Designing a helical minibinder against galactose mutarotase

How can a small helical protein grip a surface where tryptophans, a phenylalanine and a proline sit among threonines, exposed backbone and charges of both signs? It must cover nonpolar groups while compensating polar ones for the water they lose. That is the problem posed by this site on galactose mutarotase from Alphaproteobacteria.

Target sequence: MRITLSNSHLKAQIVGLGAELVALQDEAGHDLLWDGEPTFWTGRSPLLFPIVGRLRDDRTLIEGRPYSMKQHGFARASTFDIVDAGTESCRLRLSASDETREQYPFDFRLDVTYRVDGARLVFTASVFNLENRAIPVSFGFHPALRWPLPYGGKREAHEIRFEKAEAASLHTLAEGLVGEASRPSPLQGDRLPLHDGLFQDGALVWSELKSRTVRYGVPGRRSLSVSFPDMPHLGIWTKPGAGYVCIEPWQGYADPVGFAGEFKDKPGIVMIPAGENRDFSTEIIVDPPNSSNKRGPSQQGDPAC

Starting binder, 70 residues: SERDEELHEKMKELYYKIKEEYEEDPNDKGIEKLYEEIKDLFDRFVEGFSDFDDIYEEYEEILEEFKEVI

Here is the predicted structure of the unmutated complex.
Amino acid sequence: MRITLSNSHLKAQIVGLGAELVALQDEAGHDLLWDGEPTFWTGRSPLLFPIVGRLRDDRTLIEGRPYSMKQHGFARASTFDIVDAGTESCRLRLSASDETREQYPFDFRLDVTYRVDGARLVFTASVFNLENRAIPVSFGFHPALRWPLPYGGKREAHEIRFEKAEAASLHTLAEGLVGEASRPSPLQGDRLPLHDGLFQDGALVWSELKSRTVRYGVPGRRSLSVSFPDMPHLGIWTKPGAGYVCIEPWQGYADPVGFAGEFKDKPGIVMIPAGENRDFSTEIIVDPPNSSNKRGPSQQGDPAC
Amino acid sequence: SERDEELHEKMKELYYKIKEEYEEDPNDKGIEKLYEEIKDLFDRFVEGFSDFDDIYEEYEEILEEFKEVI
Repeated sequence: MRITLSNSHLKAQIVGLGAELVALQDEAGHDLLWDGEPTFWTGRSPLLFPIVGRLRDDRTLIEGRPYSMKQHGFARASTFDIVDAGTESCRLRLSASDETREQYPFDFRLDVTYRVDGARLVFTASVFNLENRAIPVSFGFHPALRWPLPYGGKREAHEIRFEKAEAASLHTLAEGLVGEASRPSPLQGDRLPLHDGLFQDGALVWSELKSRTVRYGVPGRRSLSVSFPDMPHLGIWTKPGAGYVCIEPWQGYADPVGFAGEFKDKPGIVMIPAGENRDFSTEIIVDPPNSSNKRGPSQQGDPAC
Repeated sequence: SERDEELHEKMKELYYKIKEEYEEDPNDKGIEKLYEEIKDLFDRFVEGFSDFDDIYEEYEEILEEFKEVI
């Protein structure tokens, strides 16, 4: 069963499995998300909780005891309860259970809210700490946007434009972990021209990032913006040859190759104090049409001046 | 590799079979769990962060459980 959210600008669909956004359409009905075709990847916009990426040996230490957890955590493979569903917003919930405590021995509640507001899809995850002690958390949002976008231009003409210059080197990945070596930034100024070669060795990972908004599309054509005001890390990924690119805001990232410490001490972890909560938000924004663009079917009669 | 491609095709086939059963009876908790498991397994394989032998072992476990459910 799918929850449908809509207004005059957007139509979104969410499913209970993983509280996943599985469709996003603009006002003309153009699909903006990947369709989950399994030749490449069945995810569309998975949520990543309570880890992002891979733990070393798929294991961690919590108060000296070992726990196993598979990459990206268990939330995307869990069915959420639908707490509320309206025409423009919904709330889904994952509560701690005996099953989740086998991997992550904390009492928690994860509420996920989707809302359509103008031409924005607003996503908020709220992690509630139900323990009498602080709990360690990471969180990520993993939307797969169509590549190419349905706004014209070749796949190879697409780029991601960062709102600020990003001079930091990127991490290399070694078997899904953050390697000791770095690589030069692939940006040309504030631009990342997209091509499959960027992803031959896996995702692009920023653990030092100034930008909190990026714009994706073909210069001179309609674009999407992704805003992540409260998440300091970013992954960008595709499977080479696929019809999507993921723009992934994160709080946290994969273990460094040498990491052998406690879960609470891994880089990028946040601690939520006892009885408190932490929010993680992302917006996907369908940018207004450029006045110099050709009119698409969705722009019939619009006197864009 | 050739064995990666073979496993990819096997998992794609199993994914479609389980997905079809899930869509026919989405309230069956046994099928729902299998759908959650195969989808996650497949995506971890594609994402490239897991050992081949571990993925293959999980695939066999899901396949055997699916045979018992249907």

Every structure and outcome here is a model's prediction, not an experimental finding. Each design mutates the incumbent, the best binder so far, and is compared with it. Residues belong to the binder unless identified as the target's.

1. Should Phe49Gly go into the affinity-maturation round? Result: Yes; it is predicted to boost binding, and this design becomes the incumbent. In the loop after helix 2, Phe49 rests against target Arg54, Gln71 and Gly176. Glycine gives up that packing but keeps the backbone hydrogen bond to target Arg54. The loop may gain more from glycine's backbone freedom than from a side chain.

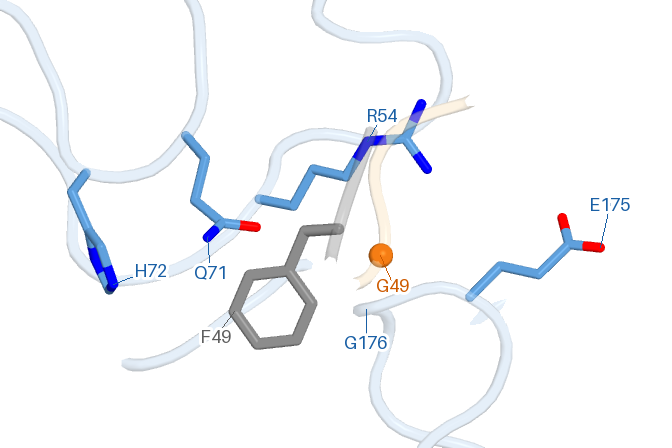
Phe49Gly, with the old side chain gray, the new residue orange, and target Arg54, Gln71, His72, Glu175 and Gly176 blue. The close-ups each come from a single predicted structure, whose polar contacts are dashed; the text follows the consensus of the predictions, so the two can differ.

2. Gly49Asp: keep or toss, binding-wise? Result: Toss; predicted binding worsens greatly. Aspartate retains the backbone bond to target Arg54 and restores contact with target Gln71 and Gly176. Like phenylalanine, it may restrict the loop, and its charge may also be unwelcome near target Glu175.

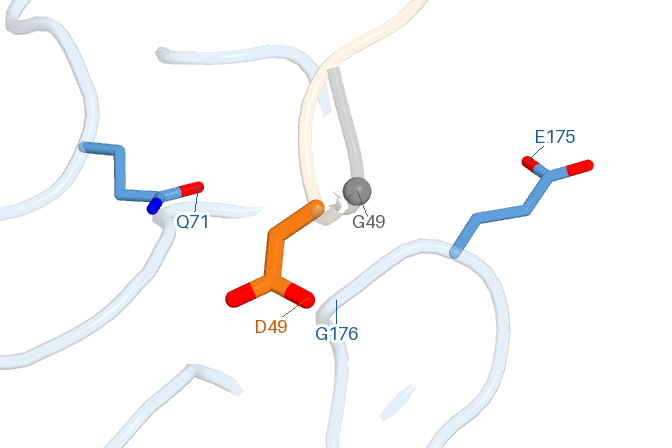
Gly49Asp beside target Gln71, Glu175 and Gly176.

3. What happens to binding if we go with Tyr15Glu? Result: It gets much weaker in the model. Tyr15, on helix 1, lies against target Pro38 and Thr42, which glutamate only grazes. Neighbouring Tyr16 also loses its hold on target Glu37 and Pro38. An aromatic face probably covers the proline ring far better than a carboxylate can.

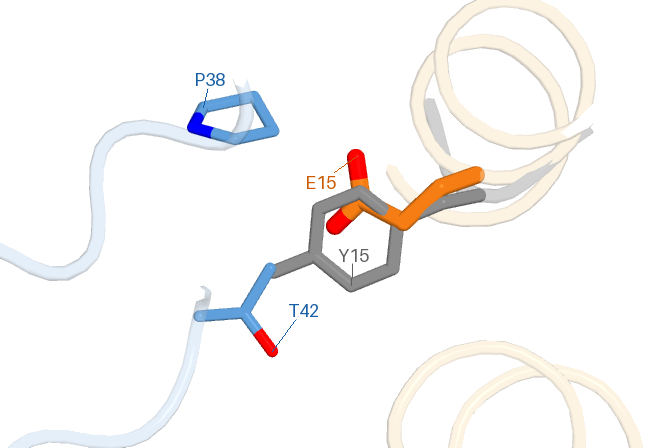
Tyr15Glu with target Pro38 and Thr42.

4. Good or bad for binding: Lys39Glu/Val46Ile? Result: Bad; binding is predicted to weaken. On helix 2, Lys39 forms a salt bridge with target Glu20 and a hydrogen bond to the backbone of target Thr42, and glutamate makes neither. Ile46 keeps valine's contacts with target Phe40, Trp41, Trp237 and Lys239. The charge reversal looks the likelier cause, though neither mutation is tested alone.

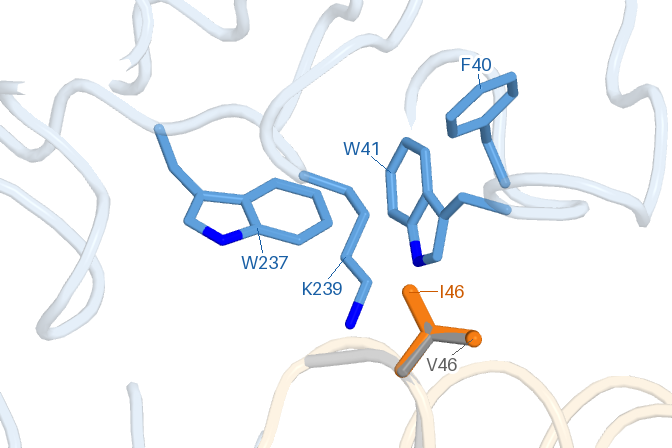
Val46Ile among target Phe40, Trp41, Trp237 and Lys239.

5. In short, what is the expected effect of Asp40Leu on binding? Result: Little change is expected, so the incumbent stays. Asp40, on helix 2, pairs with target Arg76 and touches target Ala77. Leucine leans on both, while binder Arg44 loses contact with target Gln71. Either the salt bridge contributes little or nonpolar packing makes up for it.

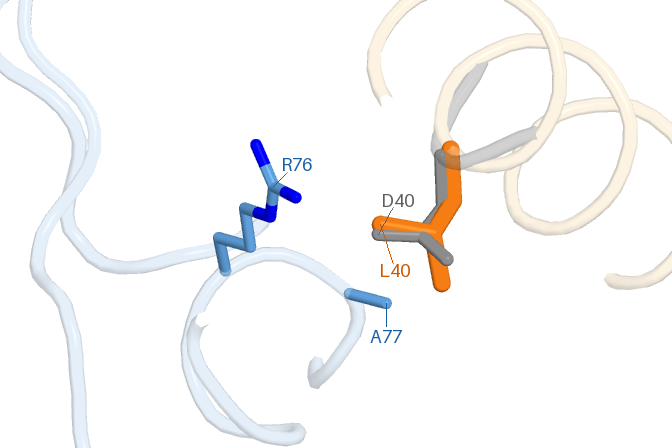
Asp40Leu next to target Arg76 and Ala77.

6. After Glu58Arg, does the binder attach better than before? Result: No, it is predicted to attach far less well. Glu58 reaches from helix 3 to form a salt bridge with target Lys70, whereas arginine finds no lasting partner. The binder shifts, and Tyr35 leaves target Leu17. New contacts, including a salt bridge from Lys12 to target Glu37, apparently cannot replace the lost charge pair.

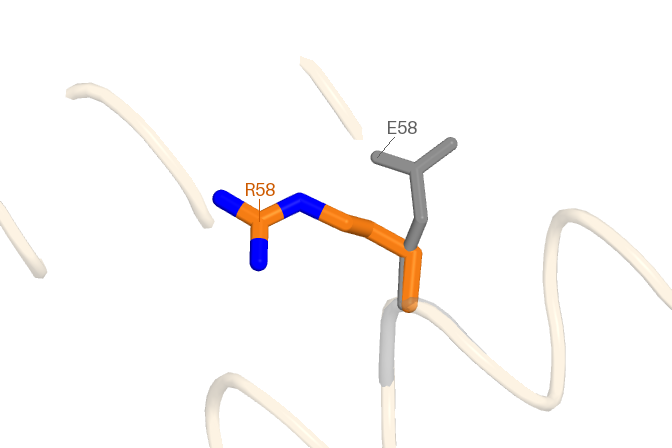
Glu58Arg, with the old binder laid onto the new pose and no target residue near enough to draw.

7. Should Asp43Phe be taken into affinity maturation? Result: No; the model suggests it severely undermines binding. Asp43, on helix 2, hydrogen-bonds to the target's Thr42 side chain and the backbone of its Thr42 and Gly43. Phenylalanine touches more residues, including target Trp41, Pro46, His72 and Arg76, but cannot make those bonds, and Lys39 also lets go of target Thr42. Precise polar pairing seems to outweigh added bulk here.

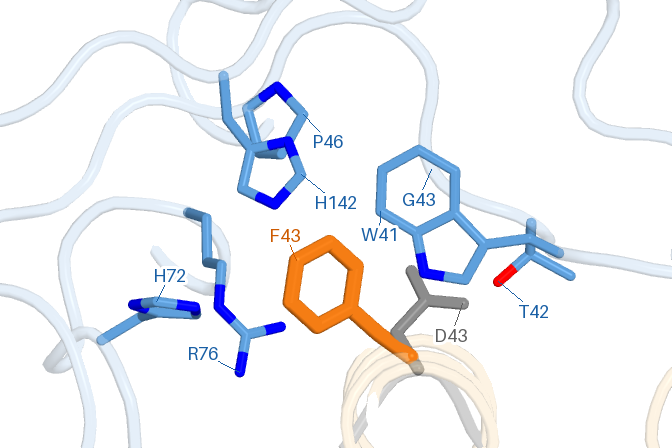
Asp43Phe amid target Trp41, Thr42, Gly43, Pro46, His72 and Arg76.

8. Arg44His: keep or toss? Result: Toss; computed binding worsens sharply. Arg44, on helix 2, lies along target Lys70 and Gln71 despite sharing the lysine's charge. Histidine still touches that lysine and hydrogen-bonds to target Arg76 and the backbone of target Gln71, while Asp40 switches its salt bridge from target Arg76 to target Lys70. These contacts do not readily explain so large a loss.

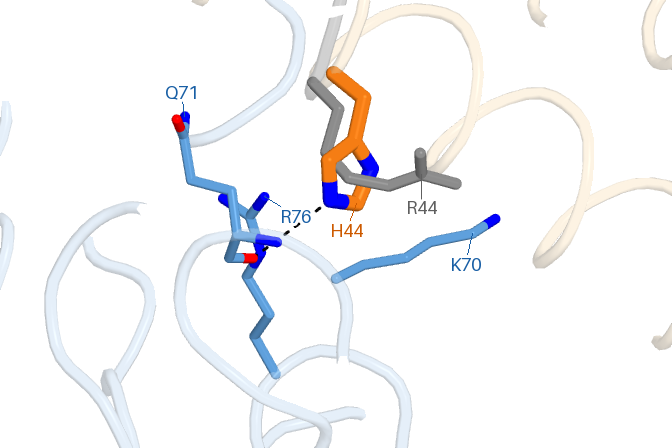
Arg44His with target Lys70, Gln71 and Arg76.

9. What happens to binding with Lys12Leu/Val46Trp? Result: It is predicted to become much weaker. In the incumbent, Lys12 on helix 1 touches target Pro38, and Val46 nestles among the target's aromatic rings. The variant cannot be placed reliably, so its contacts are unknown. Tryptophan may be too large for the valine's niche, but the two mutations cannot be separated.

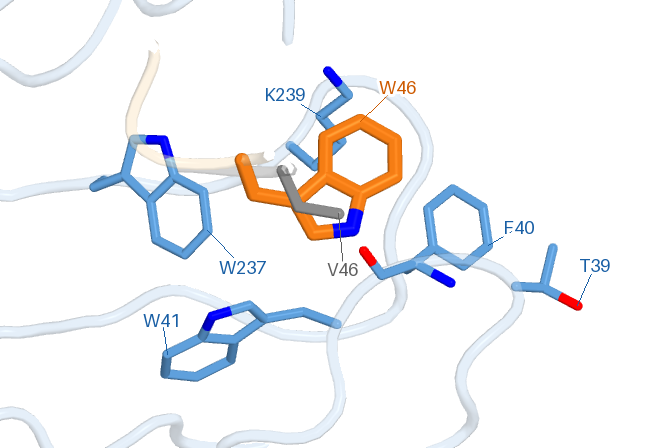
Val46Trp laid onto the earlier design's pose, near target Thr39, Phe40, Trp41, Trp237 and Lys239.

10. Good or bad for binding: Asp43Tyr/Glu58Trp? Result: Very bad, by prediction. The model finds no dependable arrangement for the complex. Large rings replace both the acid that bonds to target Thr42 and Gly43 and the acid that pairs with target Lys70. Designs 6 and 7 suggest that either loss could suffice.

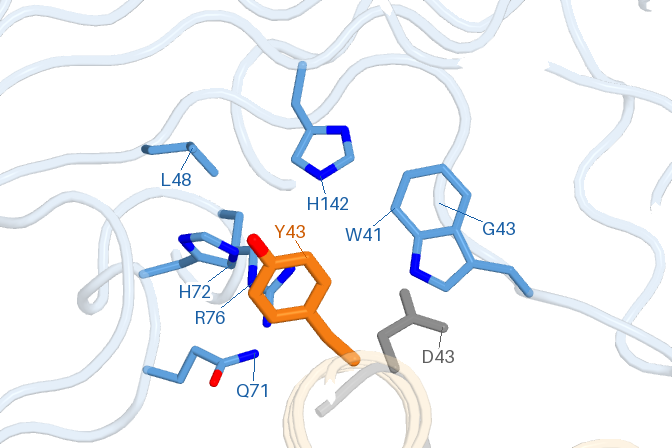
Asp43Tyr laid onto the earlier design's pose, near target Trp41, Gly43, Gln71, His72 and Arg76.

11. Briefly, what effect should Glu58Leu have on binding? Result: It is expected to diminish binding greatly. Leucine loses the salt bridge to target Lys70 and makes no stable contact of its own. Asp40 also parts from target Arg76 and Ala77, and Lys39 from the backbone of target Thr42. Since neutral and positive replacements both fare poorly, the negative charge probably matters.

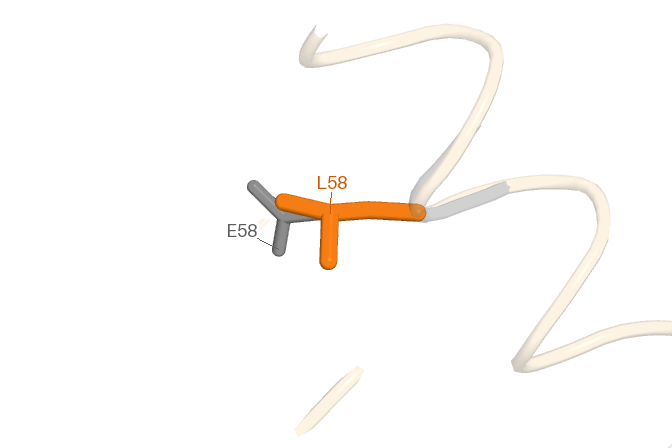
Glu58Leu, with the old binder laid onto the new pose and no target residue within drawing range.

12. Does the binder hold the target better after Glu32Arg/Glu47Asp? Result: No, its predicted hold is far weaker. On helix 2 of the incumbent, Glu32 only brushes target Thr79, while Glu47 hydrogen-bonds to target Trp41 and Gln71 and pairs with target Arg76. The variant has no trustworthy placement. Aspartate may be too short to span that network, although it is not tested alone.

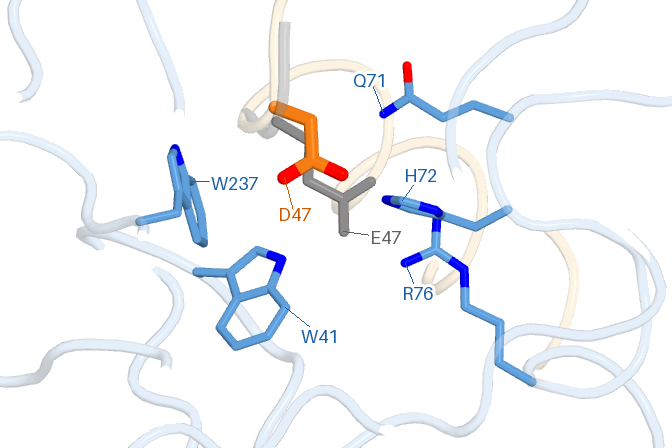
Glu47Asp laid onto the earlier design's pose, near target Trp41, Gln71, His72, Arg76 and Trp237.

13. Does Val46Thr belong in the affinity-maturation round? Result: No; it is predicted to undermine binding badly. Valine's packing against target Phe40, Trp41, Trp237 and Lys239 gives way to a backbone hydrogen bond to that lysine. The binder shifts, breaking the bonds from Lys39 to target Thr42 and from Asp40 to target Arg76. Threonine is about valine's size, so its hydroxyl is the likely misfit among these rings.

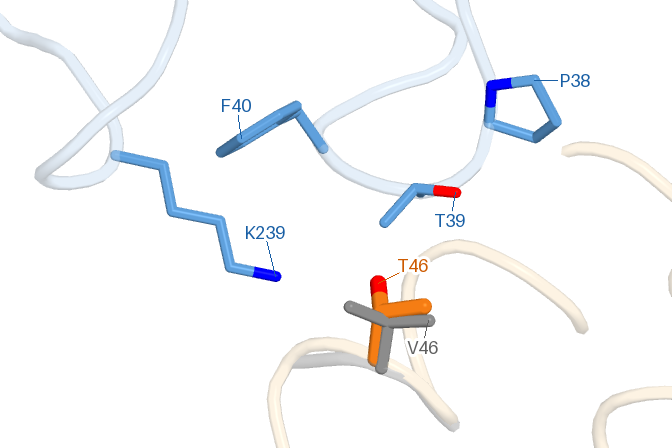
Val46Thr, with the old binder laid onto the new pose, near target Pro38, Thr39, Phe40 and Lys239.

14. Asp4Glu/Tyr16Glu: keep or toss, binding-wise? Result: Keep; predicted binding improves, and both mutations join Gly49 in the incumbent. Both lie on helix 1, where position 4 has no steady partner before or after. Glu16 still touches target Pro38 but lacks tyrosine's hydrogen bond to target Glu37, while Glu32 gains one to target Thr79. The contacts offer no clear explanation, and neither mutation can take sole credit.

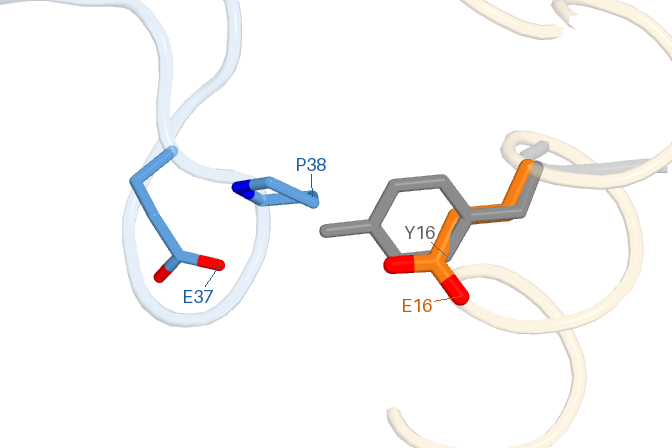
Tyr16Glu beside target Glu37 and Pro38.

15. What happens to binding if we choose Glu32Arg/Asp51Tyr? Result: Nothing much; it is roughly unchanged in the model, and the incumbent stays. Arg32 loses the hydrogen bond to target Thr79. In the loop, Asp51 scarcely reaches target Arg54, whereas tyrosine rests on target Glu175 and hydrogen-bonds to it. Loss and gain may cancel, or both may be minor.

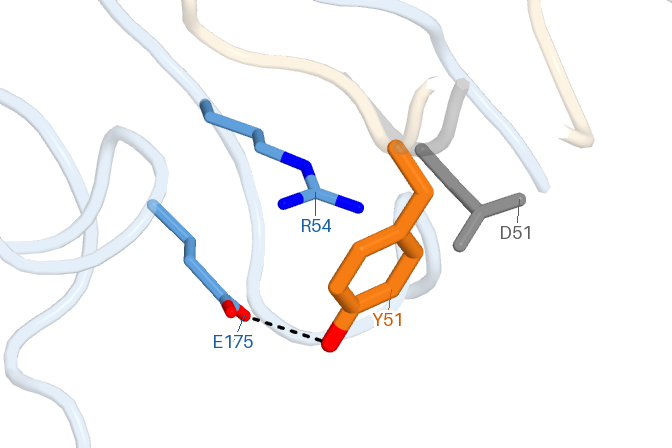
Asp51Tyr with target Arg54 and Glu175.

16. Good or bad for binding: Lys39Tyr? Result: Bad, with a large predicted loss. Tyrosine lies against target Leu17, Thr42 and Gly43, but trades the salt bridge with target Glu20 for a hydrogen bond. Lysine's hydrogen bonds to target Thr42 vanish, as do those from Asp43. The ring probably disrupts a polar network that suits a slender, positive side chain.

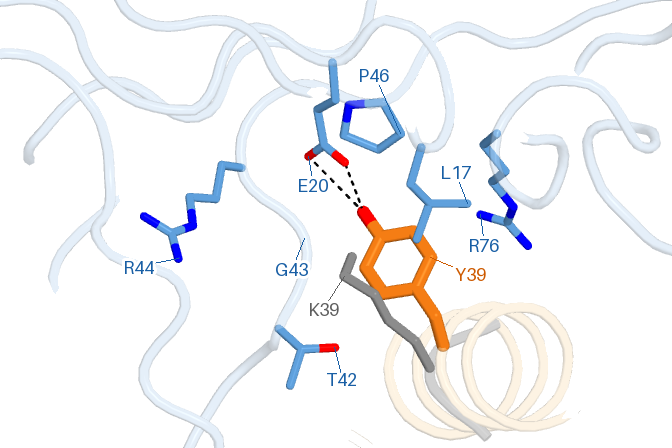
Lys39Tyr among target Leu17, Glu20, Thr42 and Gly43.

17. What is the expected effect of Phe42His? Result: It is expected to enhance binding, and this design becomes the incumbent. On helix 2, histidine preserves phenylalanine's packing against target Pro38 and Thr42 and adds a hydrogen bond to the proline's backbone. His8 also moves its hydrogen bond from the backbone of target Thr39 to that of target Pro38. A ring that can donate a hydrogen bond seems well matched to this partly polar patch.

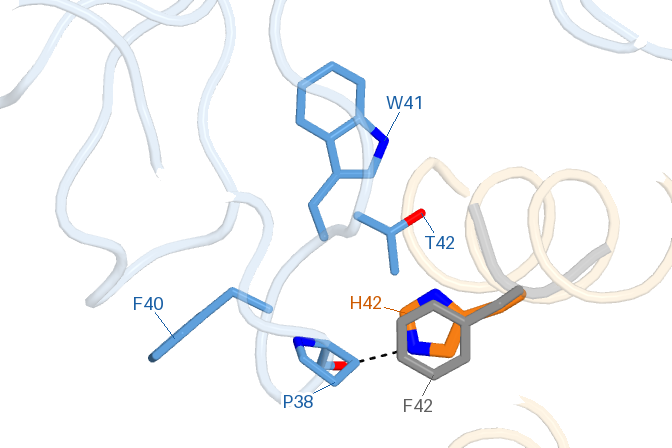
Phe42His near target Pro38, Phe40, Trp41 and Thr42.

The best design overall is design 17, which carries Asp4Glu/Tyr16Glu/Phe42His/Phe49Gly and is predicted to bind far better than the starting binder.

Final sequence: SEREEELHEKMKELYEKIKEEYEEDPNDKGIEKLYEEIKDLHDRFVEGGSDFDDIYEEYEEILEEFKEVI

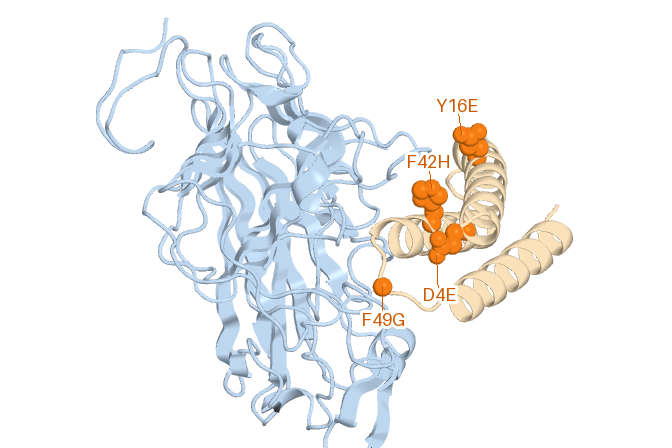
The whole final complex, with the target pale blue, the binder pale orange and the side chains that differ from the start as orange spheres.

What does this target want from a binder? The predictions favor an interface carried by helix 2, with Lys39 and Asp43 hydrogen-bonding around target Thr42 and a compact, nonpolar Val46 against target Phe40, Trp41 and Trp237. They favor rings over target Pro38, with tyrosine at 15 and histidine at 42, along with glycine at 49, an acid at 58 facing target Lys70, and arginine over histidine at 44. The long acid at 47 looks worth retaining, as do the glutamates at 4 and 16, though that evidence comes only from paired mutations. Position 40 tolerates leucine, and 32 and 51 can change together at little predicted cost.

The predictions argue against bulky aromatics at 39 or 43, an acid at 15 or 49, a hydroxyl at 46, and losing the negative charge at 58. Above all, they discourage trading the hydrogen bonds around target Thr42 for a side chain that merely touches more of the surface.